Designing a nanobody against a STAS domain protein from Planctomycetota

This site on a STAS domain-containing protein from Planctomycetota poses a problem of mixed chemistry. Its helices and loops expose leucines and isoleucines among acidic residues, arginines and small hydroxyl side chains, so a binder has to cover a greasy surface without stranding the polar groups around it. All structures and outcomes here come from a structure prediction model rather than measurement, and real binding may differ.

Target sequence: MSVKVEKYGNVAVLTPKEDLAGDIADVFTDKAKQVNAEGRFEVVIDCSEIDAFDSLGLEALLDLQARCEEDFGAVKLCGLSPTCAKILEITRLARRFETYADLEGAVRSFA

Starting nanobody sequence: EVQLVESGGGVVQPGGSLRLSCVASRIDFRRSFFAWYRQTPGNQRDWLATIVSKDITSYADSVKGRFTVSRDNAKNTVYLQMNSLRPEDTALYYCRDLLGDYWGQGTLVTVSS

Backbone model:
């Protein structure tokens, strides 16, 4: 409900339906761990339906990235709103993530 | 109302150390992310360091290796540990709540022999 999970081959797509903040960060982390437990470490976060991250949300994203990289995967972002992109810029995290305009581009980047 | 109060500034000799504190009130401190800036007269504020969480930090090249940002969520406080201080570090130092875009009033650091 608050975080949708889709699978395209070996790629998992997590789509937060509410801003990645507060309690939603915990729901996101739970879903991300389930995806990793299934052996999926190539993950796209579709940010097209959210307008903010807080510190908990950013920490959840970076923790997932670290876990994926330990298993030779990556976390990629797509659909960043101007507000979400600004948050990544002002927190100096923009260059930590590959970003794409839409989901299709992000998923294909793993192929 | 949100309030950020910097302290710990002062006069120190080159090569010395100082620790600045920024106490935040009336914000959800654990959910916010903070940065330190400095400003010399007639210039824009320069970004120095950002802290998102205990382990997620970034630094400007000019201070990397000399300055360390940290946070204590129990005390609603952000710190800037400044080592190996140089005369060019003389400035007014500000903390900033990046999520809410609030600034403190600043604390003055003077590095001179």
């Amino acid at each position: 409900m608050s975080v949708k999970v889709e699978k395209y081959g070996n790629v998992a797509v997590l789509t937060p339906k509410e801003d990645l903040a507060g309690d939603i960060a915990d729901v996101f982390t739970d879903k991300a761990k389930q995806v990793n437990a299934e052996g999926r470490f190539e993950v796209v976060i579709d940010c097209s339906e959210i307008d903010a991250f807080d510190s908990l949300g950013l920490e959840a994203l970076l923790d997932l990235q670290a876990r994926c990289e330990e298993d030779f995967g990556a976390v990629k972002l797509c659909g960043l709103s101007p507000t979400c992109a600004k948050i990544l810029e002002i927190t100096r995290l923009a260059r930590r993530f590959e970003t794409y305009a839409d989901l299709e581009g992000a998923v294909r980047s793993f192929a | 109302e949100v309030q950020l109060v910097e302290s710990g500034g002062g006069v120190v000799q080159p090569g010395g150390s100082l620790r600045l504190s920024c106490v935040a009130s009336r914000i959800d401190f654990r959910r916010s992310f903070f940065a330190w800036y400095r400003q010399t007269p007639g210039n824009q504020r320069d970004w120095l360091a950002t802290i998102v969480s205990k382990d997620i930090t970034s630094y400007a090249d000019s201070v990397k290796g000399r300055f360390t940002v940290s946070r204590d969520n129990a005390k609603n406080t952000v710190y800037l540990q400044m080592n190996s201080l140089r005369p060019e570090d003389t400035a007014l130092y500000y903390c900033r709540d990046l999520l809410g875009d609030y600034w403190g009033q600043g604390t003055l650091v003077t590095v001179s022999s």

Numbering is sequential along each chain, with no antibody scheme. Target residues are labelled as such, and all others belong to the nanobody. Each mutant is compared with the working design, the best so far, and is dropped unless said to be kept.

The first mutant is R30->G/R31->K/I56->L. In CDR1, R30 grazes target S55 and L56, while R31 forms a salt bridge with target D54 and lies against target L56. In CDR2, I56 touches target E59 and L62. The mutant ranks far lower than the start, and the model cannot place it with confidence. Lysine keeps the charge but may be a poor substitute for arginine's broad, flat tip.

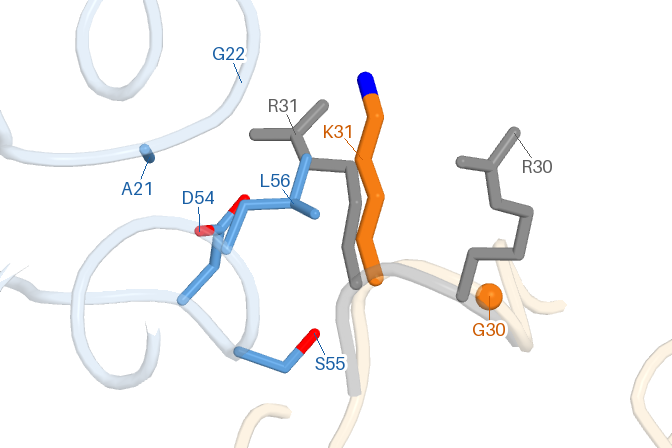
R31->K and R30->G near target D54, S55 and L56, with old side chains gray, new ones orange and target residues blue. The close-ups each come from a single predicted structure, whose polar contacts are dashed; a bond that most other predictions lack is treated as absent in the text.

In S32->A/V52->I, the serine only brushes target S55, whereas the valine sits against target S55, L58 and T91. The calculation disfavors the pair. No reliable complex emerges, so crowding by isoleucine and loss of the serine hydroxyl both remain possible causes.

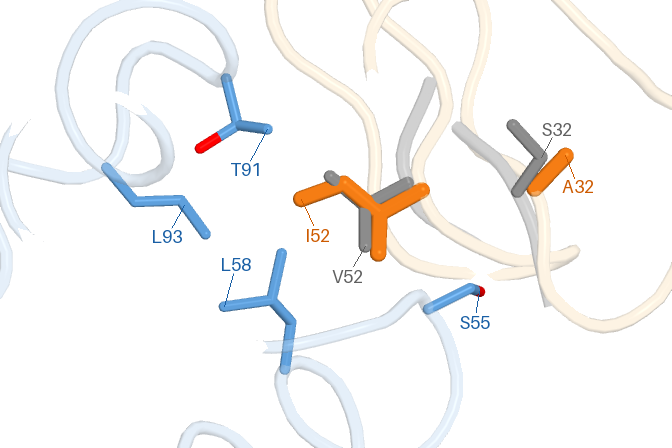
V52->I and S32->A beside target S55, L58, T91 and L93.

S53->G/S58->D/L98->I replaces a serine hydrogen-bonded to target E59, a serine at the fringe of target T91, R92 and R96, and a CDR3 leucine on target I90 and T91. It scores above the start and becomes the working design. The G53 backbone bonds to target S55, D58 forms a salt bridge with target R95, and I98 stays on target I90. The new charge pair and a closer fit around target S55 may both help, though their effects cannot be separated.

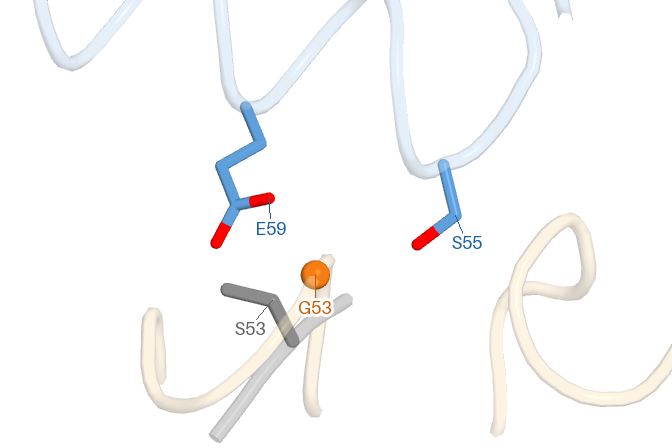
S53->G with target S55 and E59.

Next is R31->H/V52->S. R31 now reaches target G22 as well as D54 and L56, and V52 rests on target L58 and L93. This mutant is expected to be a much weaker binder. Its placement is uncertain, but mostly neutral histidine probably gives up the salt bridge, and serine offers little to leucines.

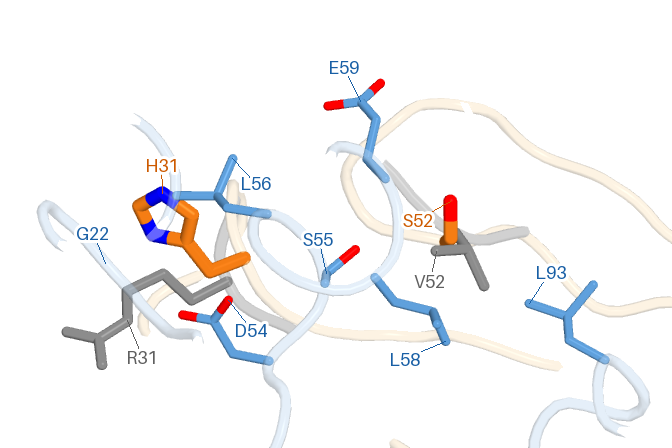
R31->H and V52->S overlaid on the working design's pose, near target D54, L56, L58 and L93.

S32->A/G53->Y alters residues whose backbones both hydrogen-bond to target S55. It scores far below the working design and has no dependable pose. A bulky ring in place of glycine may not fit these loops as they stand, though the alanine could also be responsible.

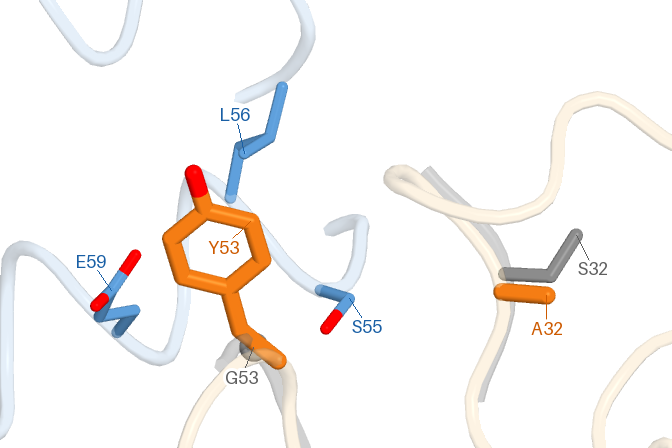
G53->Y and S32->A near target S55, L56 and E59.

S32->Y/F33->N changes the same serine along with a phenylalanine that spans target D54, S55, L58, I87 and T91. The mutant ranks lower. Y32 keeps the backbone bond, and N33 hydrogen-bonds to target S55 and touches target T91. A polar amide is plausibly a poor match for this largely nonpolar patch.

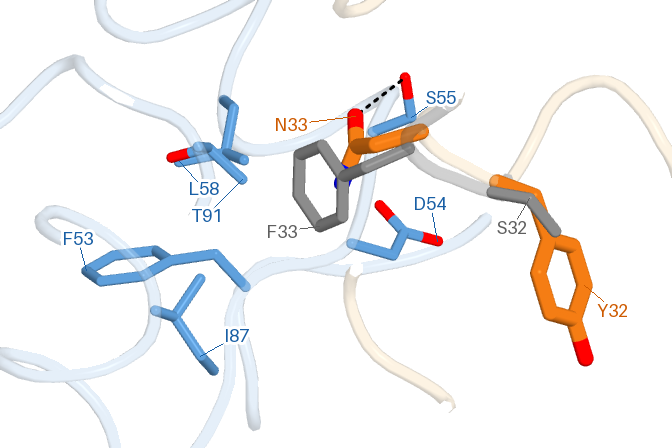
F33->N and S32->Y among target S55, L58, I87 and T91.

With R31->N/V52->I, the mutations fall on the partner of target D54 and the valine against target L58 and L93. The calculation strongly disfavors them and settles on no clear binding mode. Asparagine is short and uncharged, so a lost salt bridge is a likely cost, perhaps compounded by the larger isoleucine.

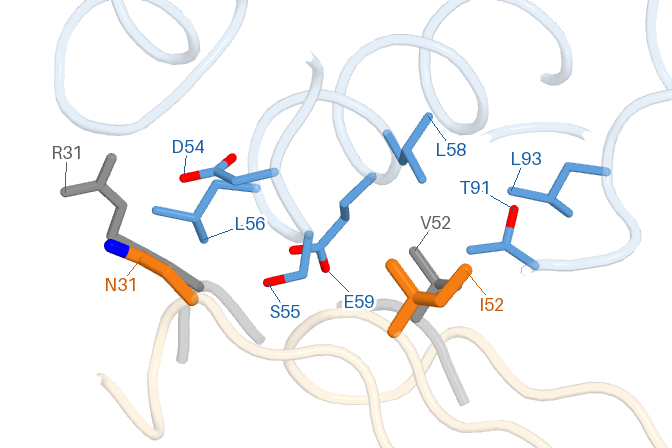
V52->I and R31->N with target D54, L56, L58 and L93.

G53->N/L99->D replaces the glycine bonded to target S55 and a CDR3 leucine lying on target I87. It ranks far lower, with no trustworthy geometry. Aspartate would put a charge against a hydrocarbon side chain, which may explain part of the drop.

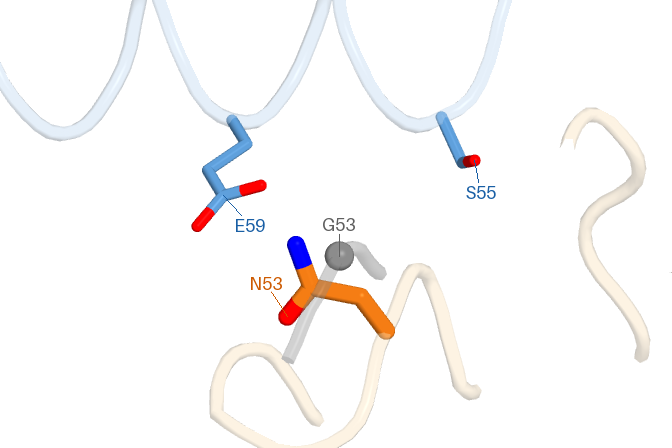
G53->N beside target S55 and E59.

R30->G/R31->Y removes both the peripheral arginine near target S55 and L56 and the one paired with target D54. A much weaker binder is expected. The model finds no convincing arrangement, possibly because tyrosine cannot supply the charge and glycine loosens the loop.

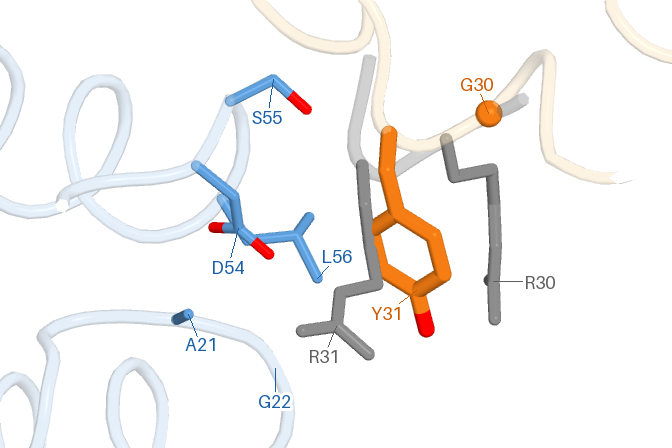
R31->Y and R30->G near target G22, D54, S55 and L56.

In G53->I/D58->F, the old residues provide a backbone bond to target S55 and the salt bridge to target R95. The result scores far below the working design. Its contacts cannot be read reliably, but phenylalanine cannot form that bridge, and branched isoleucine may strain CDR2.

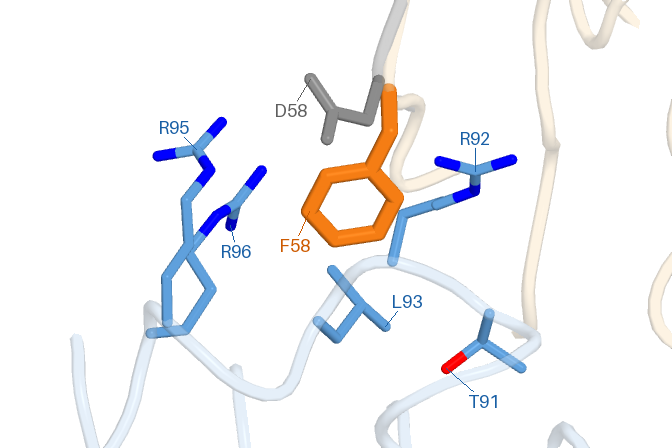
D58->F overlaid on the working design's pose, near target R92, L93, R95 and R96.

F33->I/G53->Y/I56->Y changes the ring over target L58, I87 and T91, the glycine at target S55, and the isoleucine on target E59 and L62. The calculation favors this mutant, and all three mutations are kept. I33 touches target S55 and T91, while Y53 lies along target S55, L56 and E59. Y56 retains the isoleucine's contacts and extends to hydrogen-bond with target D63, a plausible source of the gain. Tyrosine at 53, earlier part of a large loss, can evidently be accommodated in this setting.

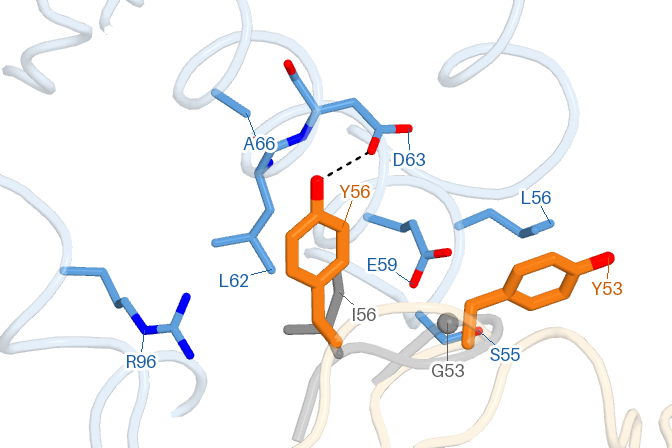
I56->Y and G53->Y along target S55, L56, E59, L62 and D63.

R30->Y/R31->K/D55->E follows. The R30 backbone bonds to target S55, R31 pairs with target D54, and D55 makes a backbone bond to target E59 while holding its charge near acidic target E59 and D63. The mutant ranks lower. Y30 adds contact with target L56 and E55 keeps the backbone bond, but K31 touches target D54 without a salt bridge. That suggests the pairing depends on arginine's shape as well as its charge.

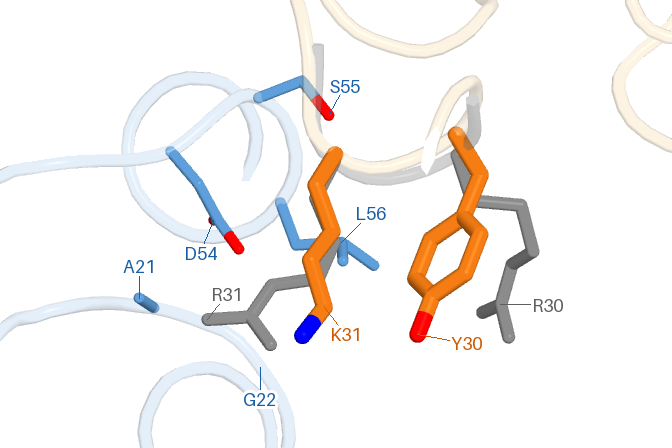
R31->K and R30->Y beside target D54, S55 and L56.

I33->F/Y56->V exchanges the isoleucine on target S55 and T91 and the tyrosine on target E59, L62 and D63. It is expected to be a far weaker binder. F33 regains target D54, L58 and I87, but V56 only skims target R96. Losing the tyrosine's packing and hydrogen bonds probably accounts for much of the fall.

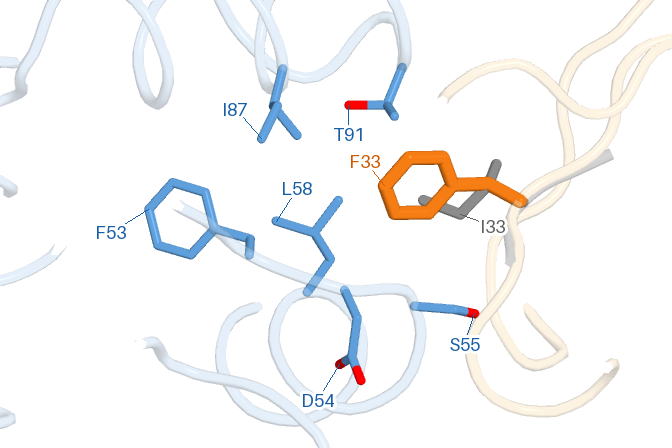
I33->F among target D54, S55, L58, I87 and T91.

R30->S/R31->L/V52->T acts on the arginines at target S55 and D54 and on the valine, now against target S55, L58 and E59. The mutant is heavily disfavored, and its position on the target is unresolved. Likely costs are leucine's inability to pair with an acid and a threonine hydroxyl near target L58.

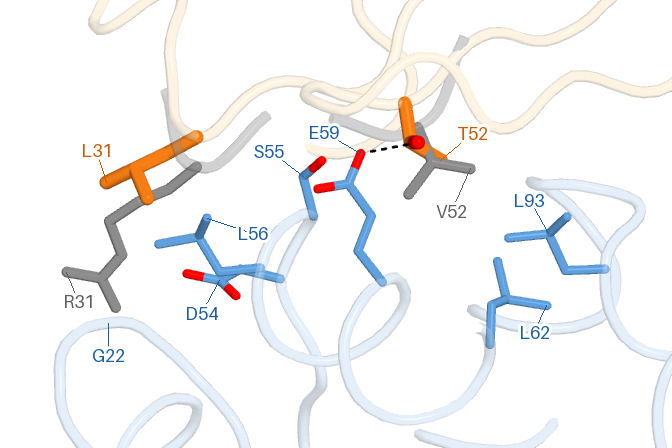
R31->L and V52->T near target D54, S55, E59 and L93.

In R30->Q/R31->K/I33->F, those arginines change together with the isoleucine on target S55 and T91. This scores far below the working design. Q30 preserves the backbone bond, K31 again lacks the salt bridge, and CDR2 loses some contact with target S55 and E59. F33 touches more of the target than isoleucine does, but that apparently fails to compensate.

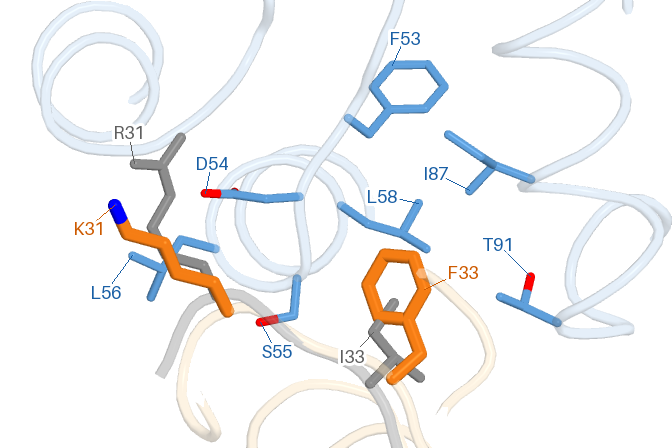
I33->F and R31->K with target D54, S55, L58, I87 and T91.

Y53->G/D55->A removes the ring along target S55, L56 and E59 and the carboxylate close to target E59 and D63. It ranks higher and becomes the working design. A55 makes no consistent contact, the G53 and S32 backbones bond to target S55 again, and R31 recovers target G22 and L56. Relief of charge repulsion is a likely contributor, and glycine may let CDR1 settle back.

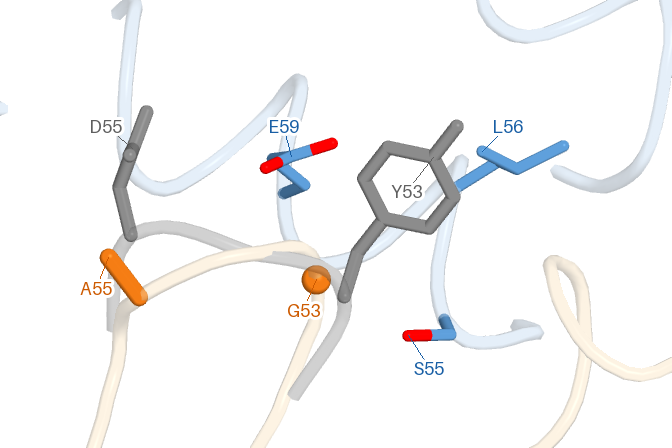
Y53->G and D55->A near target S55, L56 and E59.

S32->N/I33->T/D58->F involves the serine bonded to target S55, the isoleucine on target S55 and T91, and the aspartate paired with target R95. The calculation disfavors it by a wide margin. N32 holds the backbone bond, T33 touches only target T91, and F58 lies on target L93 and R96. The ring's packing seems a poor trade for the salt bridge, although the smaller threonine may share the blame.

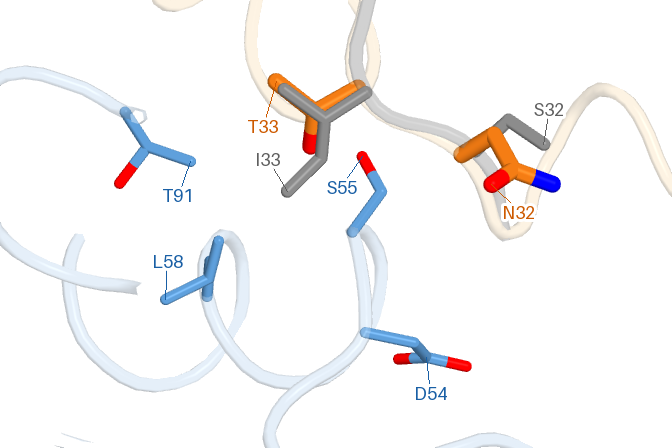
I33->T and S32->N beside target D54, S55, L58 and T91.

R31->A/Y56->I shortens the side chains that engage target D54 and D63, respectively. The mutant is expected to be a weaker binder. A31 still touches target D54 and bonds to the target S55 backbone, and I56 still covers target E59 and L62. The missing salt bridge and tyrosine hydrogen bonds are the likely cost.

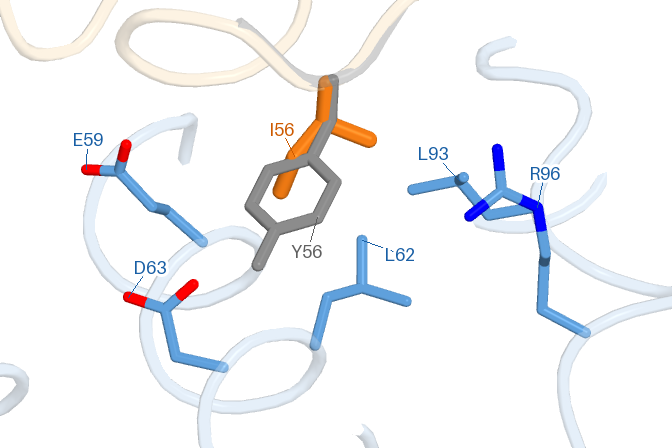
Y56->I against target E59, L62 and D63.

V52->T/I98->P/L99->M changes the valine on target L58 and L93, the isoleucine on target I90, and the leucine on target D54 and I87. It ranks far lower. P98 and M99 retain those CDR3 contacts, with M99 adding target T91, but T52 leaves the leucines to hydrogen-bond with target E59. R31 also loses packing and its backbone bond, suggesting that the nanobody shifts to a poorer fit.

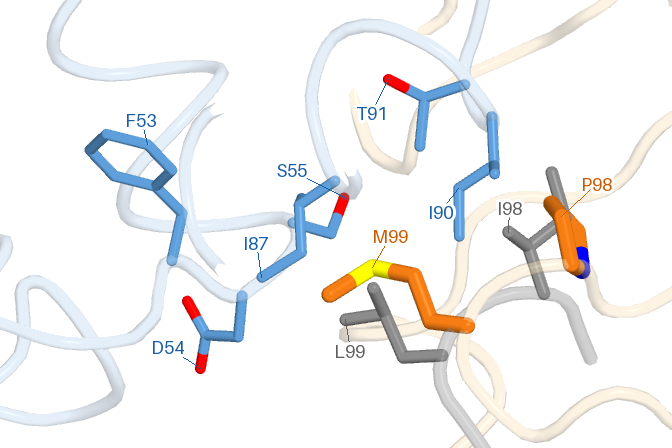
L99->M and I98->P near target D54, I87, I90 and T91.

The best design overall carries F33->I/S53->G/D55->A/I56->Y/S58->D/L98->I. It ranks far higher than the start, and its interface is predicted with confidence.

Final nanobody sequence: EVQLVESGGGVVQPGGSLRLSCVASRIDFRRSIFAWYRQTPGNQRDWLATIVGKAYTDYADSVKGRFTVSRDNAKNTVYLQMNSLRPEDTALYYCRDILGDYWGQGTLVTVSS

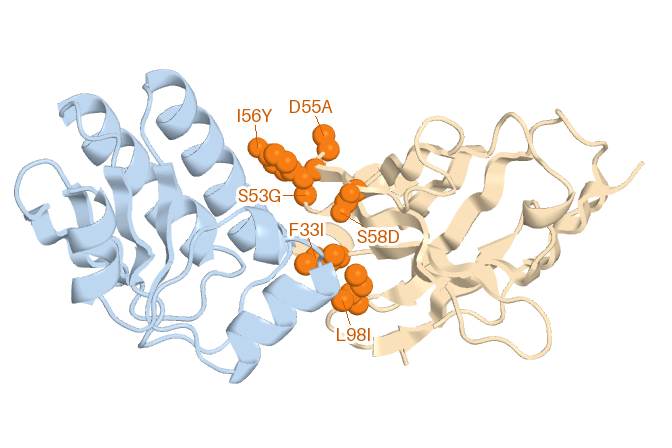
The whole final complex, with the target pale blue, the nanobody pale orange and side chains that differ from the start as orange spheres.

The predictions favor a binder that meets this target's charges with well-placed partners: arginine at 31 for target D54, aspartate at 58 for target R95, and tyrosine at 56 to cover target L62 and bond to target D63. Between these they favor nonpolar side chains, with I33 on target T91, V52 on target L58 and L93, and I98 and L99 on target I90 and I87, while framework W47 rests on target R92. Target S55 is held by the backbones of R31, S32 and G53, and a small neutral residue at nanobody position 55 suits the acidic surroundings.

The calculations argue against replacing R31, even with lysine, against polar residues at 33, 52 or 99, and against shrinking Y56 or placing an acid near target E59 and D63. Every mutant combines mutations, so each of these preferences is an inference, and position 53 shows that the same side chain can appear in both a gain and a loss.